# Fitting a minibinder to the charged surface of a Sphingomonas DUF1826 protein

The site on this target, a DUF1826 domain-containing protein from Sphingomonas, mixes acidic and basic side chains across strands and loops, with histidines and a tyrosine among them. Such groups are well solvated, so a binder that covers them has to make up for the water it displaces. All structures and binding effects here are computed predictions, not measurements.

Target sequence: MAIGDAIHILDHILQSPVALAVWRRAAPAGIAMLDLDSVDDLSFTLDPNDDAIAPLLDAGYPTDTARALRDDIAMLALAHRRLTGARTIAVRLDVIETDACHRFHADYVTLRMLSTYCGAATQWCRTATPDTIGQLGTGDVGVFKGRIAMAEPTILHRSPPVRATGEQRLLLVLDPA

Starting minibinder, 63 residues: RRREIDPEKDRPLVEAILKVRDYSEVEKVYQEYVAPEMSFSKFMDQASFIAMDRGEDIIKRLR

Modelled complex:
Amino acid sequence: MAIGDAIHILDHILQSPVALAVWRRAAPAGIAMLDLDSVDDLSFTLDPNDDAIAPLLDAGYPTDTARALRDDIAMLALAHRRLTGARTIAVRLDVIETDACHRFHADYVTLRMLSTYCGAATQWCRTATPDTIGQLGTGDVGVFKGRIAMAEPTILHRSPPVRATGEQRLLLVLDPA
Amino acid sequence: RRREIDPEKDRPLVEAILKVRDYSEVEKVYQEYVAPEMSFSKFMDQASFIAMDRGEDIIKRLR
Repeated sequence: MAIGDAIHILDHILQSPVALAVWRRAAPAGIAMLDLDSVDDLSFTLDPNDDAIAPLLDAGYPTDTARALRDDIAMLALAHRRLTGARTIAVRLDVIETDACHRFHADYVTLRMLSTYCGAATQWCRTATPDTIGQLGTGDVGVFKGRIAMAEPTILHRSPPVRATGEQRLLLVLDPA
Repeated sequence: RRREIDPEKDRPLVEAILKVRDYSEVEKVYQEYVAPEMSFSKFMDQASFIAMDRGEDIIKRLR
């Protein structure tokens, strides 16, 4: 596992034993005030050099928030391409209101990049010590090895248990496409 | 506005999820029961968890 305050820390995921790399950062400014009831979930395939503003506006994001998200998603998609070599990136930006993904798991991808823009962020654990639960900060960027990169993952992740509180989360997921 | 699969209310969908044997069948279940209400990526996450809660690893079947 690698954790740091600069984006280049994510490159440690390329080392064989590293199953999680975390870039500690604040979420982009202006997203915390977003009314999550006013936006739709979105999913699209992105060439990181293309402008992704249209799908964000179509999903109902206000112009200034859509610009902030577009810029952040473009930067993160370029980082994902650098890590995986993927030509395009599958982008998902979802409002999560439930604990549906509450089990610790690893996804069927090479690398999954996650960032929570609003609300409680992704929890993780080591498979060797599953009762010791780590958690990303809101805005942090986590890169997890999936089951394609590591058939027996040593780090698993889940949505935090928020159903009882009614908390909403805005989750970015980037996968190789 | 946001759709989650409710295993108690979406019984036919849950049964279809548990029976998938390959990627083509997963895509057919998605198109028949879910699209366009939810992205395929979000569907795959939820379907995997629904199956896992019932002792099935549908992701393993797709490899």

Each mutant is built on the running best, initially the starting design, and compared with it.

## Helix 3 and the target's arginines

With S41V in place, the target is predicted to be engaged worse than by the running best. Binder Ser41 hydrogen bonds to target Arg92 through both backbone and side chain, whereas the mutant has no reliable pose. Losing the hydroxyl may be the cause, and β-branched valine is also a mediocre helix former.

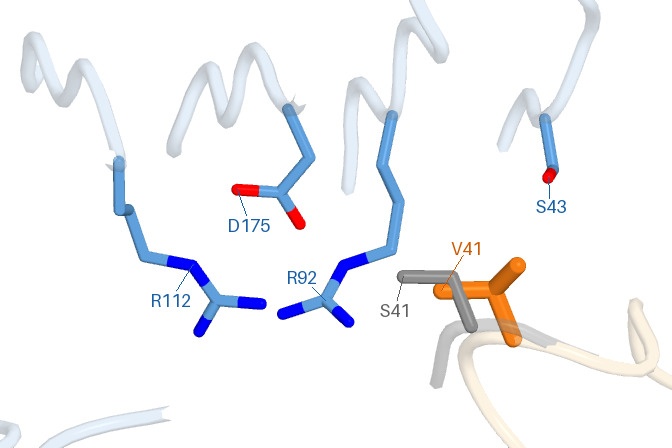
S41V near target Ser43, Arg92, Arg112 and Asp175, with the old side chain gray, the new one orange and target residues blue. Dashes in these pictures mark polar contacts in a single prediction; the text follows the consensus of the predictions, so the two can differ.

The computed outcome for K42V, relative to the running best, is a loss. Binder Lys42 forms a salt bridge with target Asp41 and rests against target Arg92. The mutant cannot be placed with confidence, plausibly because valine offers neither the charge nor the reach.

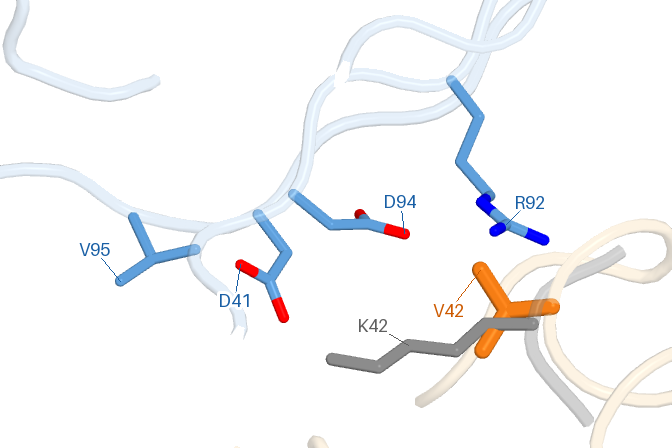
K42V beside target Asp41, Arg92, Asp94 and Val95.

As long as D45Q and D53N are included, the binder is expected to underperform the running best. Binder Asp45 pairs with target Arg92 and Arg112, despite the like charge of target Asp107 nearby, and binder Asp53 pairs with target Arg103. Neutral amides cannot keep these salt bridges, which may explain why no dependable pose emerges. Neither substitution can be blamed alone.

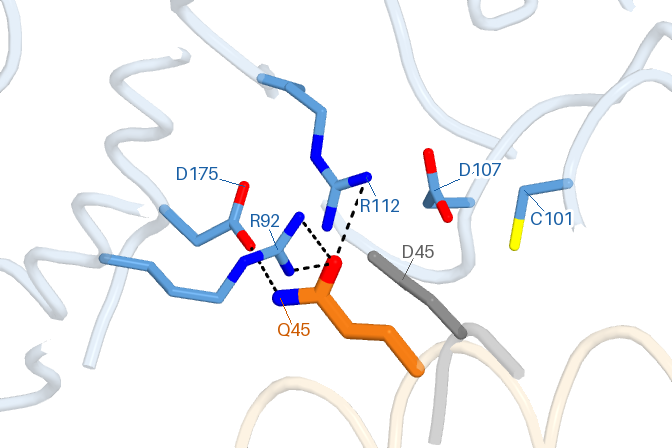
D45Q among target Arg92, Asp107, Arg112 and Asp175.

## Target Tyr108 and the binder's N-terminal loop

In complex with the target, the Y23E mutant is predicted to bind more favorably than the running best. Binder Tyr23, on helix 2, has no stable partner on the target, while Glu23 hydrogen bonds to target Tyr108, a carboxylate being a good acceptor for a phenolic hydroxyl. Binder Leu62 takes over from Arg63 against that tyrosine, and binder Ser41 adds hydrogen bonds to target Arg112 and Asp175. Y23E is carried forward.

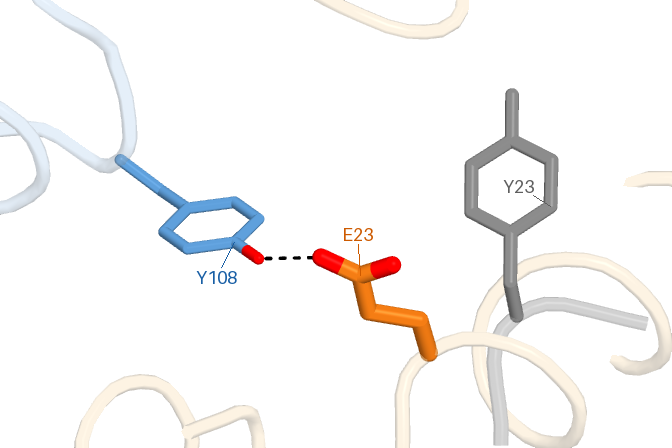
Y23E next to target Tyr108.

The pair R2H and K60M seems to hurt predicted binding. Binder His2 keeps the hydrogen bonds of Arg2 to the backbone of target Leu36 and Val39, but exchanges salt bridges with target Asp41 and Glu97 for a hydrogen bond to the latter. On helix 4, binder residue 60 only grazes the target in either form. The pose shifts and the newly acquired hydrogen bonds of binder Glu23 and Ser41 disappear, so the cost may be spread across the interface.

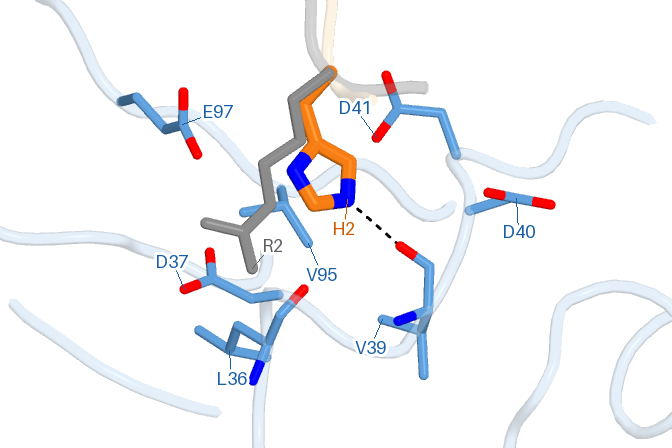
R2H near target Leu36, Val39, Asp41 and Glu97, with the old binder laid onto the new pose.

With M44Y and K60E in place, modeled engagement is worse than for the running best. Binder Met44, on helix 3, lies against target Tyr108, and binder Lys60 skims target Arg147. A rigid ring at 44 might fit poorly, but the mutant's placement is too uncertain to show what either change does.

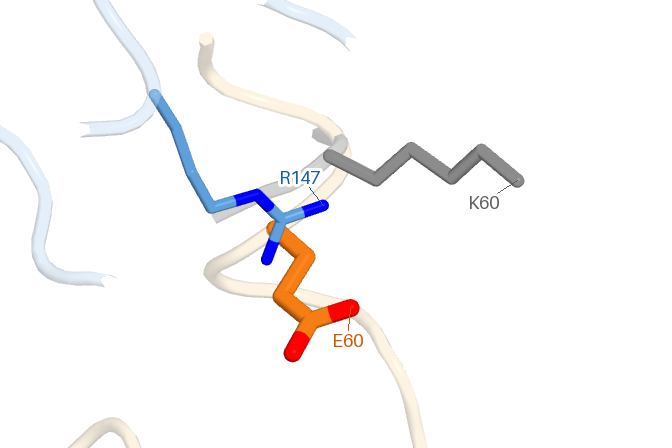
K60E near target Arg147, with the mutant laid onto the earlier design's pose.

For E4T, the predicted result against the running best is a loss. Binder Glu4 hydrogen bonds to target Thr98, and threonine, probably too short, finds no lasting contact. The loop also rearranges: binder Arg2 releases the backbone of target Leu36 and Val39, while binder Arg3 picks up salt bridges with target Asp41 and Glu97, apparently without making up the difference.

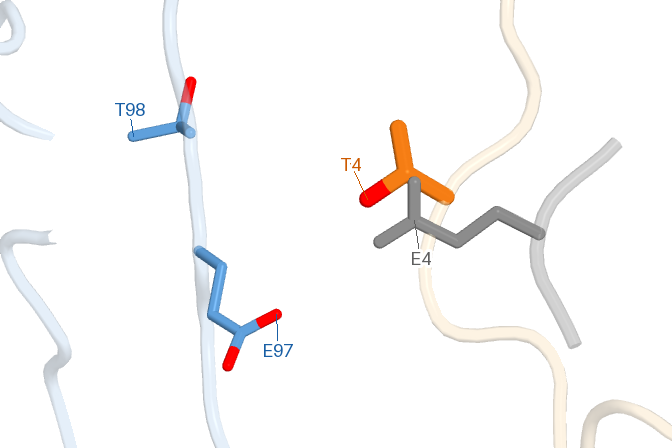
E4T beside target Glu97 and Thr98.

## Helix 3 and the loop leading into it

A binder that includes F49N is expected to outbind the running best. Binder Phe49 leans on target Cys101, Arg103 and His105. Asn49 nestles against target Ala100, Cys101 and Arg103 and hydrogen bonds to the backbone of His102 and Arg103, which suggests that this loop prefers a partner for its peptide groups to a hydrophobic cover. Binder Gln46 also gains contact with target Ala100, and binder Asp53 a hydrogen bond to target His102. F49N is kept.

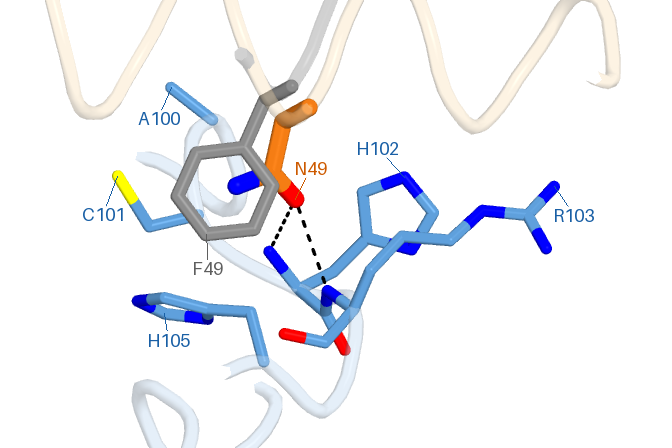
F49N along target Ala100, Cys101, His102, Arg103 and His105.

In simulations of the complex, the mutant with S39P and I58L is predicted to bind more favorably than the running best. Binder Ser39 only brushes target Ser43 and Arg92, while Pro39 sits against both and may stiffen the approach to helix 3. Binder Lys42 gains a salt bridge with target Asp94, although binder Ser41 loses its backbone hydrogen bond to target Arg92. Binder residue 58 makes no stable contact in either form, but an indirect contribution is possible. Both substitutions are kept.

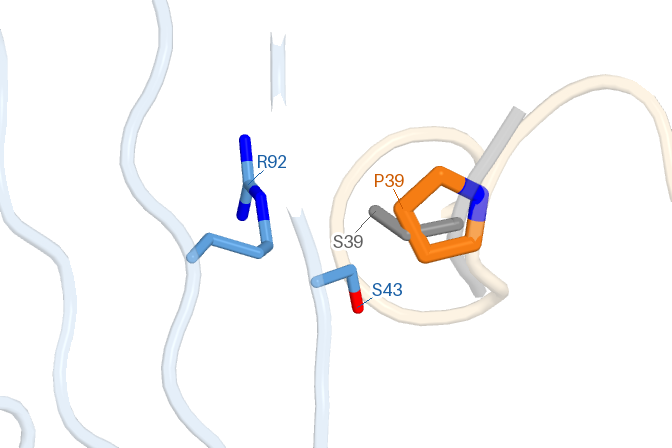
S39P beside target Ser43 and Arg92.

## The acidic patch and the center of the site

Together, R3H and M52F seem to hurt predicted binding badly. In the running best, binder Arg3 bridges to target Asp41 and Glu97 and hydrogen bonds to the backbone of target Val39; His3 does none of this. On helix 3, binder Met52 covers target Arg103 and His105, but Phe52 retains only the arginine. Either loss could contribute.

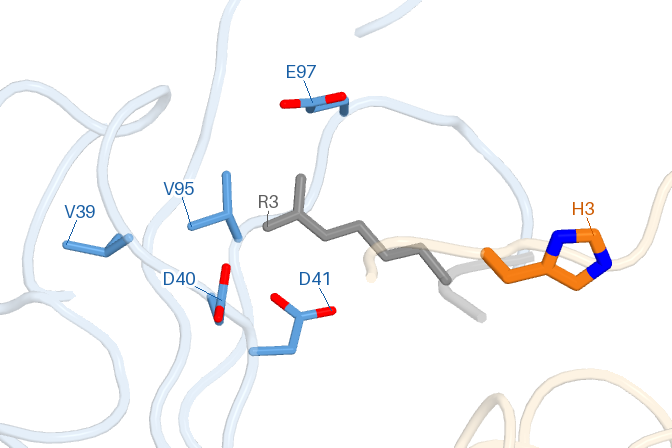
R3H near target Val39, Asp41 and Glu97.

With P39I and S41D in place, the target is predicted to be engaged far worse than by the running best. The pair removes the binder proline that rests on target Ser43 and Arg92 and the serine hydroxyl that bonds to that arginine, and no credible pose results. An acid at binder position 41 might seem suited to an arginine, but target Asp175 is also nearby and could repel it. As with S41V, the position may simply need a small hydroxyl side chain, though the two changes are not separated.

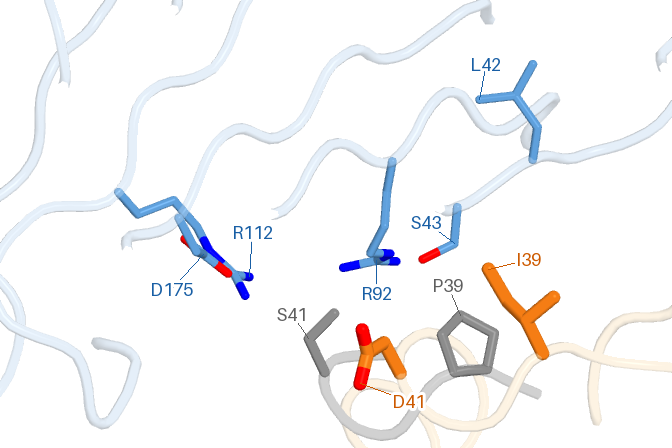
P39I and S41D near target Ser43, Arg92, Arg112 and Asp175.

The modeled outcome for E23V with N49D, compared with the running best, is a large loss. Binder Val23 cannot make the hydrogen bond of Glu23 to target Tyr108. Binder Asp49 still bonds to the backbone of target His102 and Arg103, and now Cys101, but leaves Ala100 and brings a charge that may be costly to desolvate. Binder Arg2 also displaces Arg3 at target Asp41, so there are several possible causes.

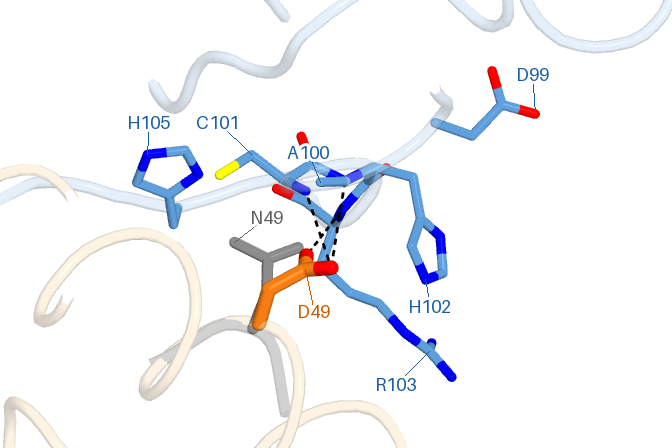
N49D beside target Ala100, Cys101, His102 and Arg103.

As long as it carries R3V and K60I, the binder is expected to fall far short of the running best. Binder Val3 gives up the salt bridges to target Asp41 and Glu97, while binder Ile60, like the lysine, hardly reaches target Arg147. Binder Arg2 regains its hydrogen bonds to the target backbone, but binder Glu23 loses its bond to target Tyr108 and binder Lys42 parts from target Asp94. Alongside R3H, this suggests that Arg3 matters, although neither mutant isolates it.

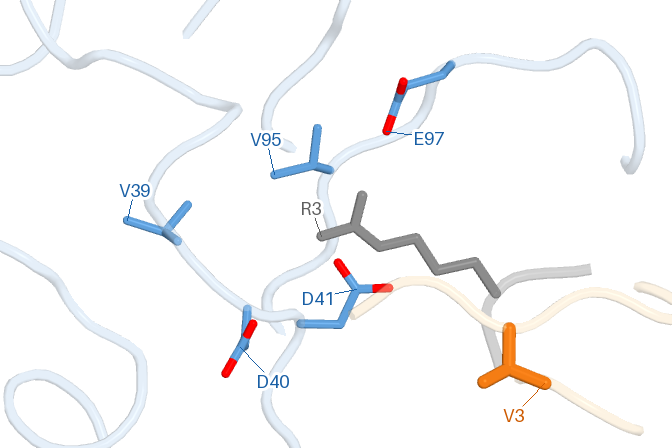
R3V near target Val39, Asp41 and Glu97.

## Around target Tyr108 and Arg147

The mutant with M44L and R63Q is computed to bind more favorably than the running best. Binder Met44 by now has no persistent contact, whereas Leu44 settles against target Tyr108. The binder's terminal Arg63 contacts target Ala151 but puts a positive charge near target Arg147; Gln63 instead hydrogen bonds to that arginine's backbone and lies against Tyr108. Binder Glu23 and Leu62 also add contacts with the tyrosine. Better enclosure of the ring and relief of repulsion are both plausible reasons, and both substitutions are carried forward.

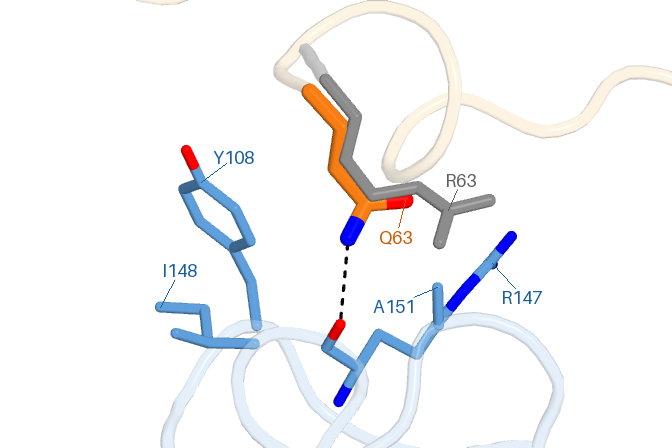
R63Q among target Tyr108, Arg147, Ile148 and Ala151.

D57T appears to hurt predicted binding severely. Binder Asp57, in the loop before helix 4, forms a salt bridge with target Arg147, and threonine holds nothing there. Binder Ile59 also comes away from that arginine, and binder Leu44 from target Tyr108, suggesting that the bridge helps position the neighboring hydrophobic contacts.

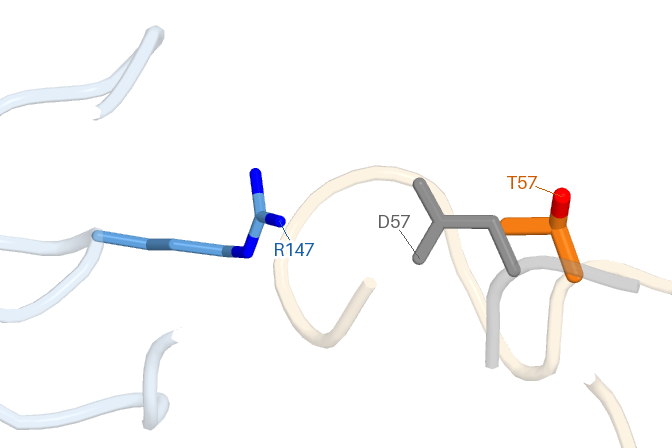
D57T beside target Arg147.

With D57K in place, computed engagement is far worse than for the running best. The same salt bridge vanishes, and binder Lys57, now matching target Arg147 in charge, finds no partner. Binder Glu23 loses target Tyr108 and binder Pro39 loses target Arg92. Since neutral threonine also fares badly, the missing carboxylate is a likelier common cause than repulsion.

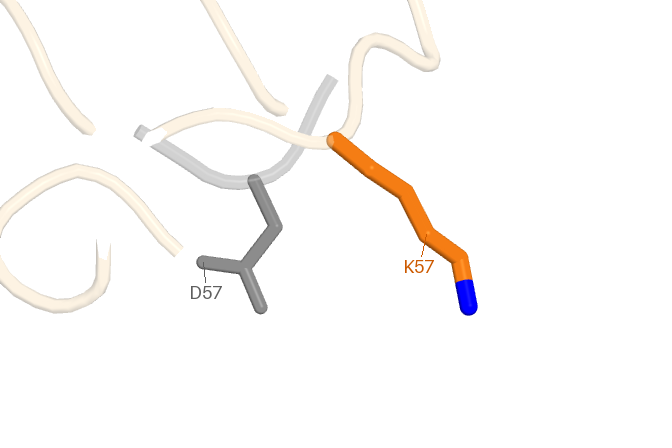
D57K, with the old binder laid onto the new pose.

## Contacts along the target's loops

The predicted outcome for R2V with Q46M, set against the running best, is a loss. Binder Val2 still touches target Asp41, as Arg2 does, and adds a hydrogen bond to it through its own backbone. On helix 3, binder Gln46 rests on target Ala100, which Met46 only skims. That looser fit or the reduced positive charge near the acidic patch may matter, but the contacts give no clear answer.

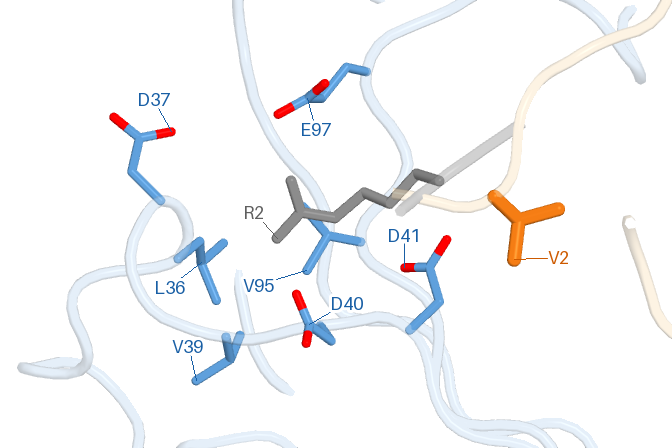
R2V near target Val39, Asp40, Asp41 and Glu97.

With E23G and M52S included, the binder is expected to trail the running best by a wide margin. Binder Gly23 loses both the hydrogen bond and the packing with target Tyr108, and may loosen helix 2. Binder Ser52 scarcely reaches target Arg103, where methionine spans both it and His105. Each substitution strips away contacts, and their shares of the loss are unknown.

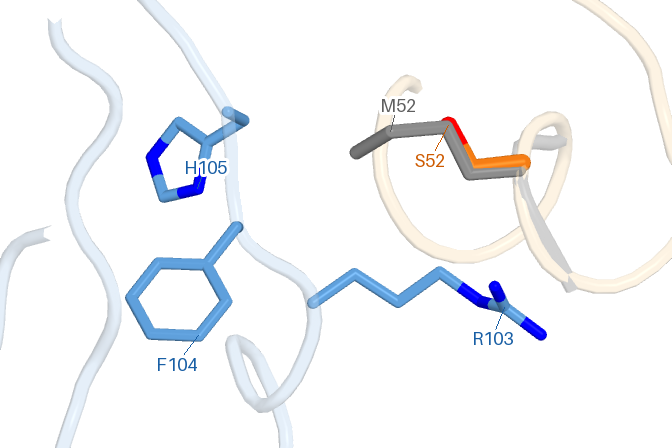
M52S beside target Arg103, Phe104 and His105.

## The interface as a whole

The overall best design combines Y23E, S39P, M44L, F49N, I58L and R63Q. It is predicted to bind far better than the starting design, and its interface is modeled with confidence.

Final sequence: RRREIDPEKDRPLVEAILKVRDESEVEKVYQEYVAPEMPFSKFLDQASNIAMDRGEDLIKRLQ

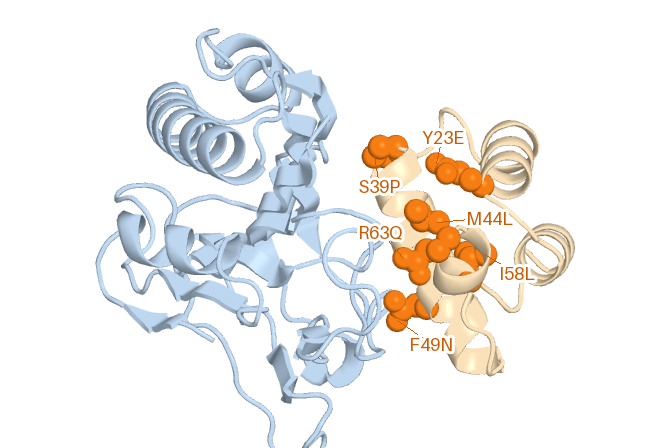
The final complex, with the target pale blue, the binder pale orange and side chains that differ from the start as orange spheres.

The predictions favor a binder that matches the target's charges locally. That means acids at binder positions 45, 53 and 57, facing target Arg92 and Arg112, Arg103, and Arg147 respectively, and a lysine at 42 for target Asp41 and Asp94. They also favor well-placed hydrogen bonds: binder Ser41 to target Arg92, binder Glu4 to target Thr98, binder Asn49 to the backbone of target His102 and Arg103, and binder Glu23 to target Tyr108.

On the less direct evidence of paired substitutions, the models prefer proline at binder position 39, flexible methionine at 52, and leucine at 44 with neutral glutamine at 63 around target Tyr108. Binder Arg2 and Arg3 seem worth retaining, although their contacts shift and Arg3 has no steady partner in the final complex. The predictions argue against removing the carboxylate at binder position 57, neutralizing the helix 3 acids together, putting valine at 41 or 42, or trimming the side chains that reach the target's loops from binder positions 4, 23 and 52.